# Side-chain substitutions in a minibinder against O-acetyl-ADP-ribose deacetylase

The target was O-acetyl-ADP-ribose deacetylase from unclassified Porticoccaceae.

Target sequence: MHRIKIHQGKVASLKVEAIVRCYSQSAAVEKLAVASGDGLIPLNVGDVQVVSETGKVFIEALGPRWRGGDYQEEQQLASCYSKAMELTKHYNVRSVAFTPISCGPLGFPANRAIDVAIKQIKLGLRKNPLIESVIFCCFDPVTSALYRSRLGK

Starting binder sequence: MTYAEYMELSPKEQRDVVKALKEFAKTNPLARKYVEKYEKSKNPEEAKLDIAKMLAVVDAEFA

Co-folded model of the target and the binder:
């Protein structure tokens, strides 16, 4: 099943029901929909949370900083993707776009991060027949080419 | 992508990355400069430097 697509461009331009993006400190302060009975709950590395569900579902993922691979970074990144896929099931979305988690300033090597992402998304897709498309959205033409190569596109 | 990451790719993936760099260079003058140097290179070390420069241009553009 080839429900996985690659888009080079800005994720905000995509017509999808959910967007998974990298966690930021300022987004945590701006989470109007995340208030709980005990106040804001800080994200841990490997966690995701919904930051808006009015209209599109916005999911933020706190991916690991790359420290060489001996600090469970691959498992933590896998947790981000698997938890995001579970949230797409919970919200009954048919389309979701991901930006590359932990790539760029956090330093996760793109070639390894892509393999982790593809594995977890394929596992999530087997569990959720409702999803019609998962879009990897990369602005960077080199990262886009690597995703396409790994997916045989 | 850093040059170190590029070096860990398979030969096919490396070719696909270089193809993407050439396509990007059609609309980016600095990247085009390094693609042209890369295509004329007869020294493997100079070719490696040109690839590293092209990757750096992409990283700076899309930071």
């Amino acid at each position: 099943m080839h429900r996985i697509k690659i888009h080079q461009g800005k994720v905000a331009s995509l017509k999808v029901e959910a967007i998974v993006r990298c966690y930021s400190q300022s987004a945590a302060v701006e989470k109007l929909a995340v208030a709980s009975g005990d106040g804001l709950i800080p994200l841990n590395v490997g966690d995701v949370q919904v930051v808006s569900e009015t209209g599109k579902v916005f999911i933020e993922a706190l991916g690991p900083r790359w420290r060489g691979g001996d600090y469970q970074e691959e498992q933590q990144l896998a947790s981000c993707y698997s938890k995001a896929m579970e949230l797409t099931k919970h919200y009954n979305v048919r389309s979701v776009a991901f930006t590359p988690i932990s790539c760029g300033p956090l330093g996760f090597p793109a070639n390894r991060a892509i393999d982790v992402a593809i594995k977890q998304i394929k596992l999530g897709l087997r569990k959720n027949p409702l999803i019609e498309s998962v879009i990897f959205c990369c602005f960077d033409p080199v990262t886009s080419a690597l995703y396409r190569s790994r997916l045989g596109k | 992508m850093t040059y170190a990451e590029y070096m860990e790719l398979s030969p096919k993936e490396q070719r696909d990355v270089v193809k993407a760099l050439k396509e990007f260079a059609k609309t980016n003058p600095l990247a085009r400069k390094y693609v042209e140097k890369y295509e004329k290179s007869k020294n493997p070390e100079e070719a490696k430097l040109d690839i590293a420069k092209m990757l750096a241009v992409v990283d700076a553009e899309f930071a």

Every structure and change in binding described here was predicted by computation, and none was measured.

## Around the target's Phe139 to Val142

The first trial changed the binder's alanine 20 to aspartate, and predicted binding was greatly reduced. Ala20, in helix 2, had just grazed the target's Pro141 and Ala145, and the variant could not be placed reliably. A charge probably fitted badly beside these nonpolar residues. The starting sequence remained the working design.

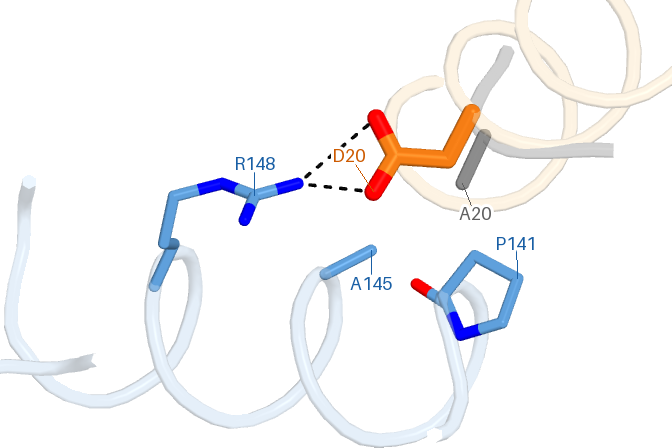
Alanine 20 to aspartate, with the old side chain gray, the new one orange, and the target's Pro141, Ala145 and Arg148 blue. Throughout, dashed lines are the polar contacts of just the one model drawn; the text counts only contacts that most of the models share.

Changing phenylalanine 62 to leucine gave a far poorer predicted binder and was discarded. From helix 4, the ring had rested against the target's Phe139, Asp140 and Pro141. Leucine no longer reached Pro141, suggesting that this site needed a broad side chain as well as a hydrophobic one.

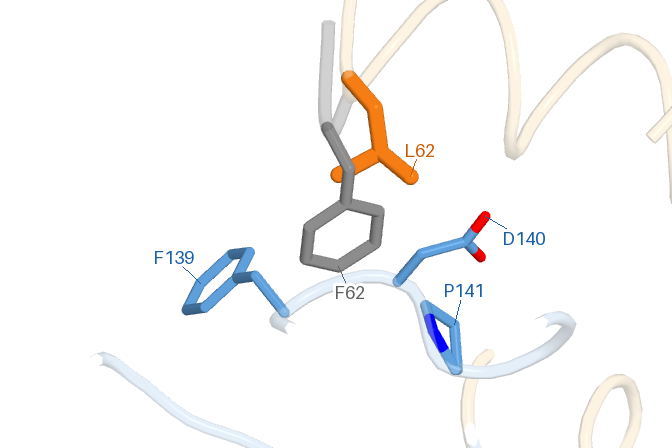
Phenylalanine 62 to leucine beside the target's Phe139, Asp140 and Pro141.

Together, leucine 21 to phenylalanine, methionine 54 to leucine and phenylalanine 62 to tyrosine were predicted to impair binding. Position 21, in helix 2, still met the target's Val142, position 62 kept its partners, and position 54 made no lasting contact either way. The binder's Leu9 lost the target's Asn111, but no single substitution could be blamed, and none was kept.

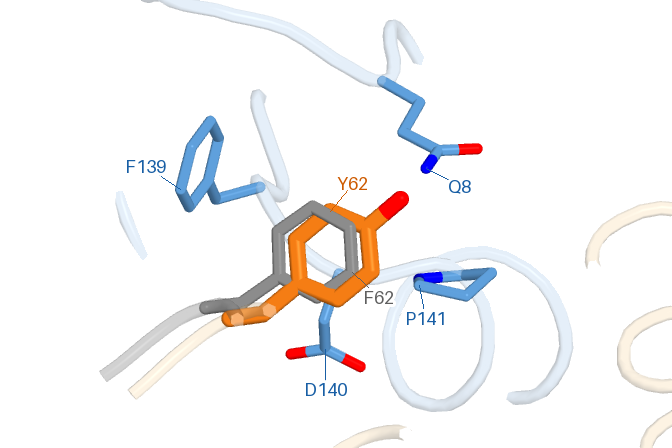
Phenylalanine 62 to tyrosine near the target's Gln8, Phe139, Asp140 and Pro141.

With glutamate 5 to leucine, leucine 21 to tyrosine and phenylalanine 62 to tyrosine, the variant was less likely to bind than the working design, by the model. Position 5, in helix 1, extended its reach from the target's Pro109 to Ala110 and Asn111, and both tyrosines kept their predecessors' partners. However, the binder's Leu55 lost the target's Val142. A ring at position 21 may have crowded that area, though this was not isolated.

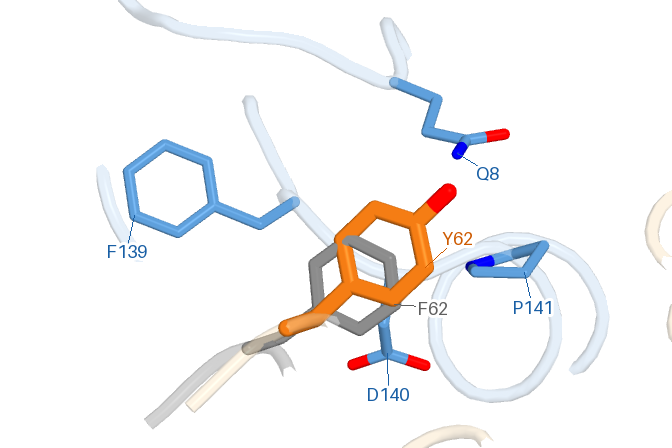
Phenylalanine 62 to tyrosine with the target's Gln8 and Phe139 to Pro141.

Phenylalanine 24 to leucine reduced predicted binding and was dropped. The helix 2 ring had lain against the target's Pro141, which leucine hardly reached, and the binder's Val58 lost that proline too. Aromatic faces often stack well on proline, which may explain why leucine fell short.

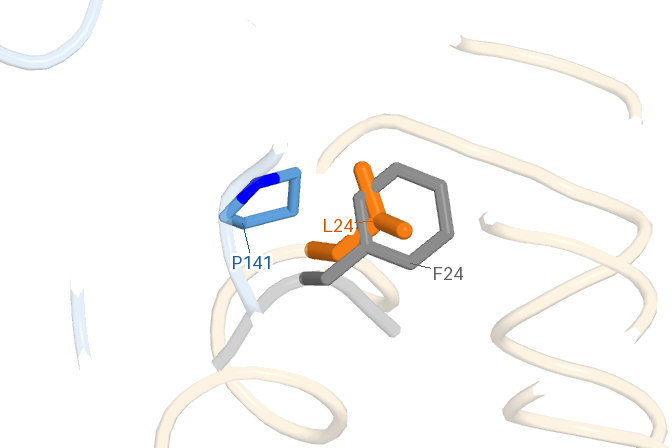
Phenylalanine 24 to leucine beside the target's Pro141.

On its own, phenylalanine 62 to tyrosine left predicted binding essentially unchanged, so phenylalanine stayed. The ring still covered the target's Phe139, Asp140 and Pro141, and the added hydroxyl appeared tolerated. The losses in the earlier tyrosine 62 combinations therefore probably involved the accompanying substitutions.

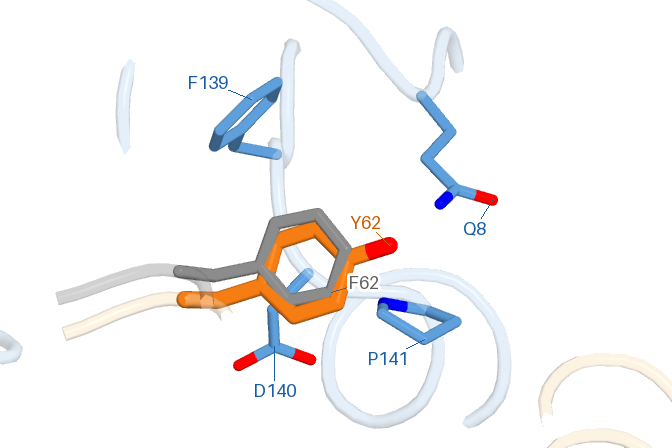
Phenylalanine 62 to tyrosine alongside the target's Gln8, Phe139, Asp140 and Pro141.

## The rim of the interface and beyond

Lysine 53 to glutamine made no appreciable difference to predicted binding and was not retained. Neither side chain at this helix 4 position engaged the target consistently, so removing the charge presumably mattered little.

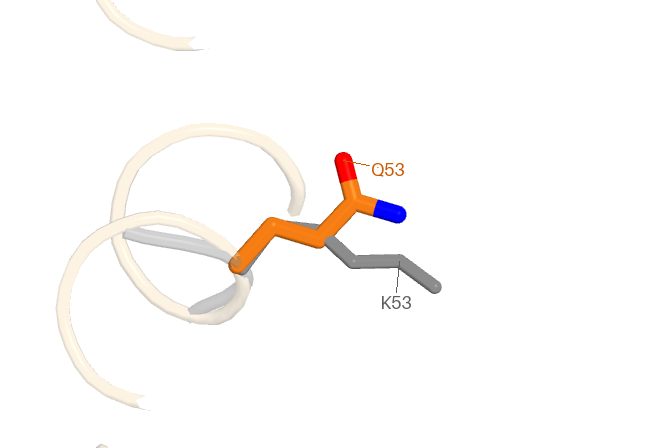
Lysine 53 to glutamine, with no target residue near enough to draw.

The next trial combined threonine 2 to glutamate, phenylalanine 24 to tyrosine and alanine 47 to phenylalanine, and was predicted to diminish binding. Positions 2 and 47 had no stable target contact before or after, and Tyr24 still met the target's Pro141. The binder's Glu5 gained hydrogen bonds to the target backbone at Ala110 and Asn111, while its Glu13 lost packing against the target's Arg150. These mixed changes did not explain the loss, and the working design stood.

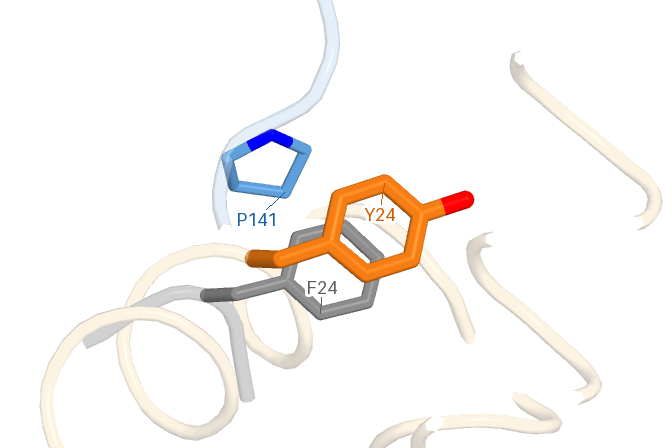
Phenylalanine 24 to tyrosine next to the target's Pro141.

After aspartate 16 to valine, predicted binding was about the same. This helix 2 position traded a hydrogen bond to the target's Ser149 for packing against Ala145 and Ser149, while the binder's Leu55 and Val58 lost some contact. Gains and losses may have cancelled, and aspartate was retained.

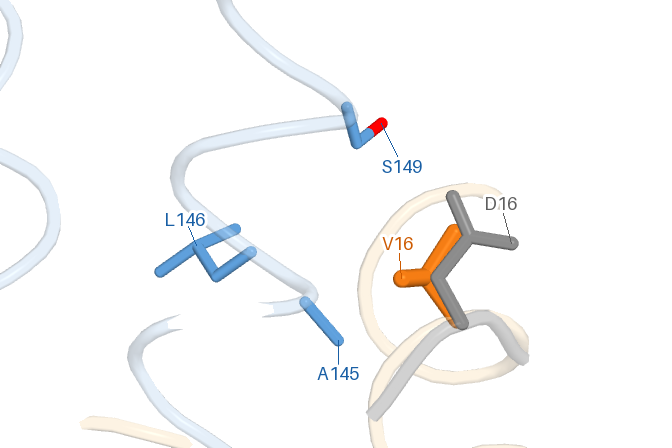
Aspartate 16 to valine by the target's Ala145, Leu146 and Ser149.

## The hydrophobic centre and its flanks

Leucine 55 to glutamine was predicted to impair binding severely and was set aside. Leu55, in helix 4, had sat against the target's Val142. Glutamine only brushed that valine, and the binder's Met1 lost it as well. An amide is costly to bury without hydrogen-bond partners, which a valine side chain cannot supply, and this was a likely cause.

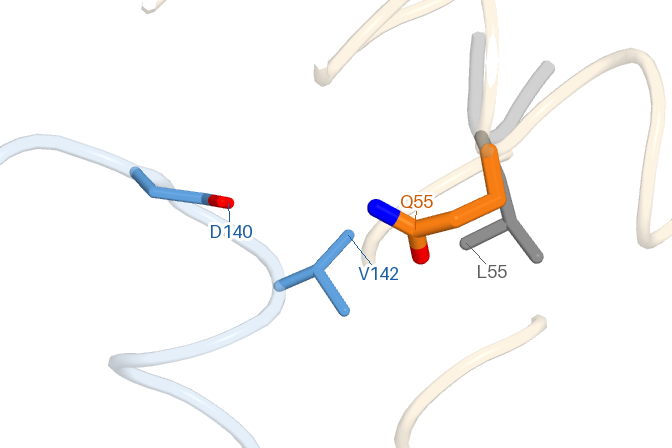
Leucine 55 to glutamine near the target's Asp140 and Val142.

Combining glutamate 13 to lysine, valine 58 to lysine and phenylalanine 62 to methionine made a much poorer predicted binder than the working design, with no dependable placement. Glu13, in helix 2, had formed a salt bridge with the target's Arg150, which lysine would be expected to repel. Val58, in helix 4, had covered the target's nonpolar Pro141 and Val142, an awkward setting for a charge. Losing the ring at position 62 could also have contributed.

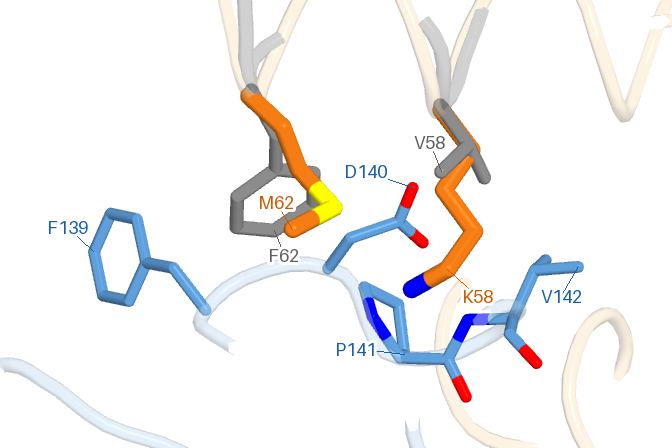
Phenylalanine 62 to methionine and valine 58 to lysine, overlaid on the earlier design's pose by the target's Phe139 to Val142.

Predicted binding fell sharply with methionine 7 to phenylalanine, phenylalanine 24 to tryptophan and aspartate 59 to proline.

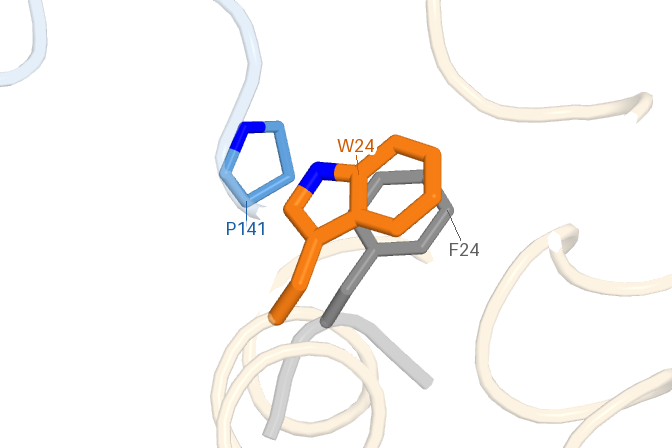
Phenylalanine 24 to tryptophan beside the target's Pro141.

Glutamate 5 to tryptophan, leucine 9 to phenylalanine and valine 58 to lysine made binding far less likely, by the model, and were rejected. On the target, Trp5 added Ala110 and Leu146 to its Pro109 contact, Phe9 added Arg150, and Lys58 formed a salt bridge with Asp140. Yet binder positions 24 and 58 both lost the target's Pro141. Uncovering that proline may have outweighed the new contacts.

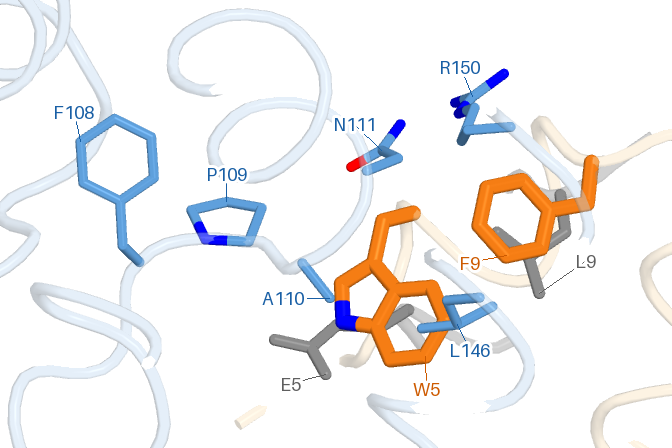
Glutamate 5 to tryptophan and leucine 9 to phenylalanine among the target's Phe108 to Asn111, Leu146 and Arg150.

Phenylalanine 62 to histidine was predicted to diminish binding and was not kept. Histidine still met the target's Phe139, Asp140 and Pro141, so its partners did not explain the result. Its smaller, more polar ring perhaps packed less favorably than that of phenylalanine or tyrosine.

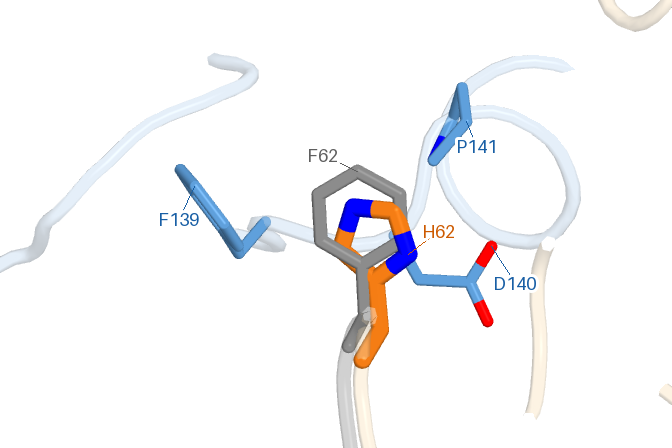
Phenylalanine 62 to histidine with the target's Phe139, Asp140 and Pro141.

Valine 17 to isoleucine was predicted to improve binding, and this variant became the working design. From helix 2, valine had contacted the target's Val142, whereas isoleucine also reached Ala145 and Leu146. The extra carbon probably filled space along this nonpolar face of the target helix.

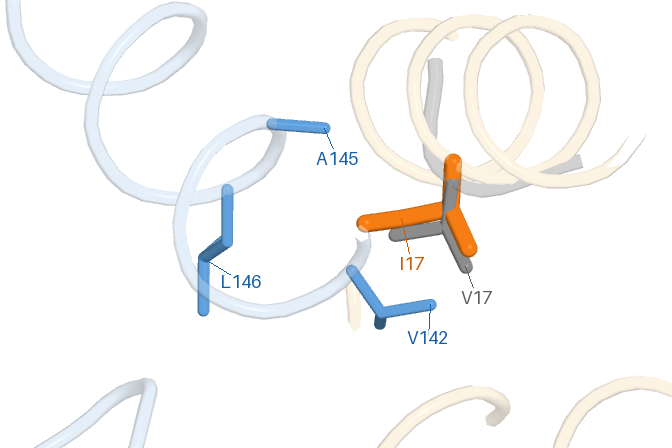
Valine 17 to isoleucine by the target's Val142, Ala145 and Leu146.

Made on the Ile17 design, glutamate 13 to lysine, leucine 55 to glutamine and phenylalanine 62 to tyrosine greatly reduced predicted binding and were discarded. No trustworthy arrangement of the complex emerged. Earlier single substitutions pointed more to glutamine, beside the target's Val142, than to tyrosine, and reversing the charge facing the target's Arg150 may have added to the loss.

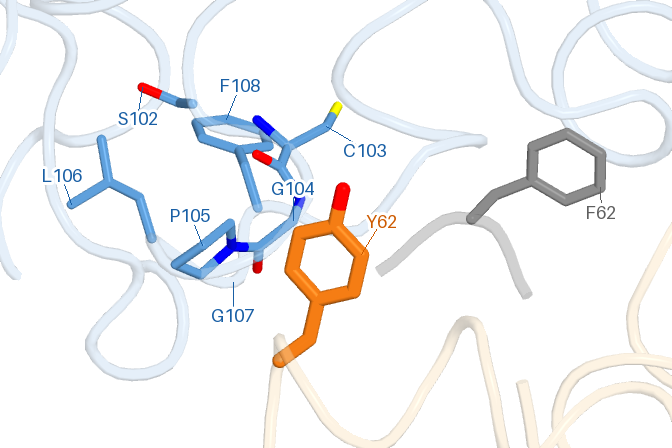
Phenylalanine 62 to tyrosine, with the variant overlaid on the earlier design's pose and the target's Ser102 to Phe108 drawn.

Valine 58 to alanine, aspartate 59 to glycine and phenylalanine 62 to methionine yielded a far poorer predicted binder than the working design. Ala58 only skimmed the target's Pro141 and Val142, Gly59 scarcely met its Asp140, and Met62 kept Asp140 but lost Phe139 and Pro141. Helix 4 thus gave up much of its packing, and glycine may also have loosened it.

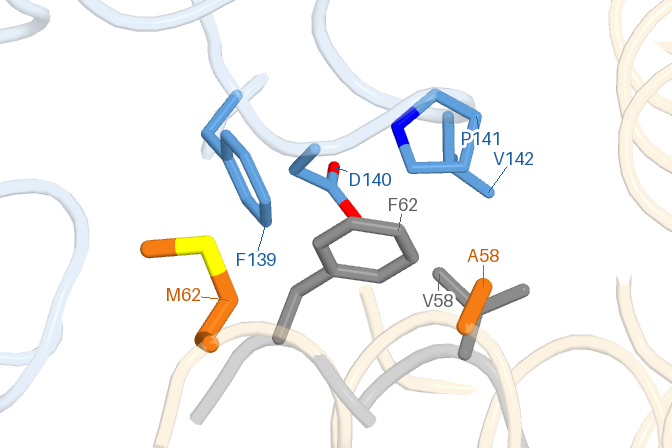
Phenylalanine 62 to methionine and valine 58 to alanine near the target's Phe139 to Val142.

When leucine 21 to histidine, phenylalanine 24 to leucine and leucine 55 to glutamine came together, predicted binding dropped steeply, so none was adopted. The binder's position became uncertain. Both original leucines had contacted the target's Val142, so making them polar while removing the ring over its Pro141 plausibly undid the hydrophobic centre.

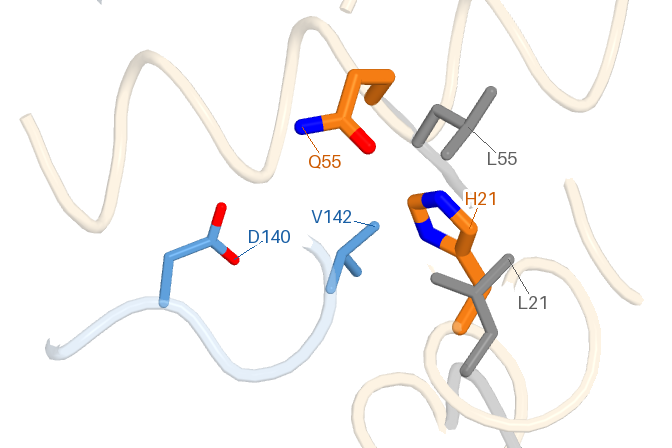
Leucine 21 to histidine and leucine 55 to glutamine around the target's Asp140 and Val142.

## From the target's Pro109 loop to Val142

Glutamate 8 to tryptophan, leucine 9 to phenylalanine and leucine 55 to phenylalanine were predicted to boost binding, and all entered the working design. Glu8, in helix 1, had by then only grazed the target's Asn111, whereas tryptophan lay against Pro109 and Asn111. In the adjoining binder loop, Phe9 kept the target's Leu146 and added Ala110, Asn111 and Arg150. Phe55 maintained the contact with the target's Val142.

The broader aromatic coverage apparently outweighed the packing that the binder's Glu5, Glu13 and Ile17 lost against the target's Pro109, Leu146 and Ala145, respectively. No substitution could be credited alone, and Phe9 had also appeared in a much poorer predicted binder.

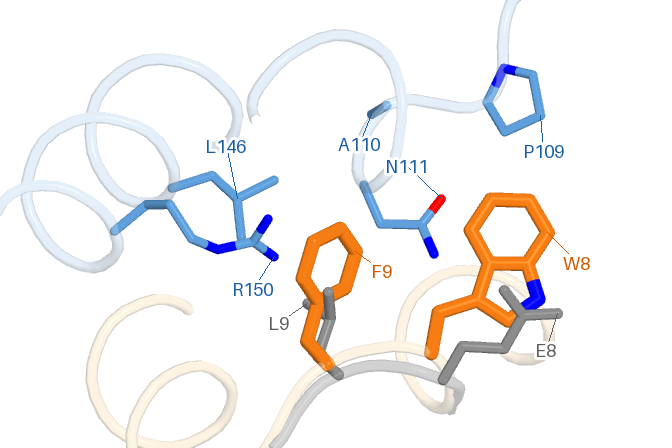
Leucine 9 to phenylalanine and glutamate 8 to tryptophan among the target's Pro109 to Asn111, Leu146 and Arg150.

## The whole interface

The best design carried Trp8, Phe9, Ile17 and Phe55. It was a far better predicted binder than the start, and its interface was modelled with confidence.

Final binder sequence: MTYAEYMWFSPKEQRDIVKALKEFAKTNPLARKYVEKYEKSKNPEEAKLDIAKMFAVVDAEFA

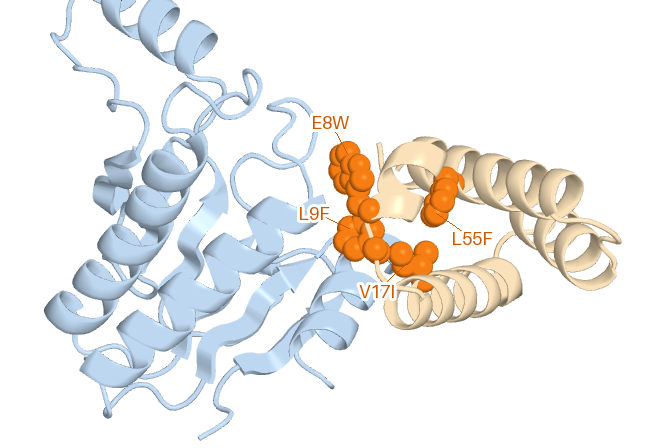
The final complex, with the target pale blue, the binder pale orange and the substituted side chains as orange spheres.

The predictions favored a binder that covered the target's Pro141 and Val142 with nonpolar side chains: isoleucine at 17, leucine at 21, phenylalanine at 24, phenylalanine or leucine at 55, and valine at 58. Position 62 did best with phenylalanine or tyrosine. Aromatic residues at 8 and 9, introduced together with Phe55, extended the packing over the target's Pro109 to Asn111. At the rim, the best design kept Glu13 opposite the target's Arg150, while position 16 accepted aspartate or valine.

The predictions disfavored aspartate at 20, glutamine at 55, leucine at 24 or 62, and histidine at 62. Lysine at 13 or 58, rings at 21, and proline or glycine at 59 were also suspect, though tested only in combinations. New contacts at the edges did not rescue predicted binding when the central packing was lost.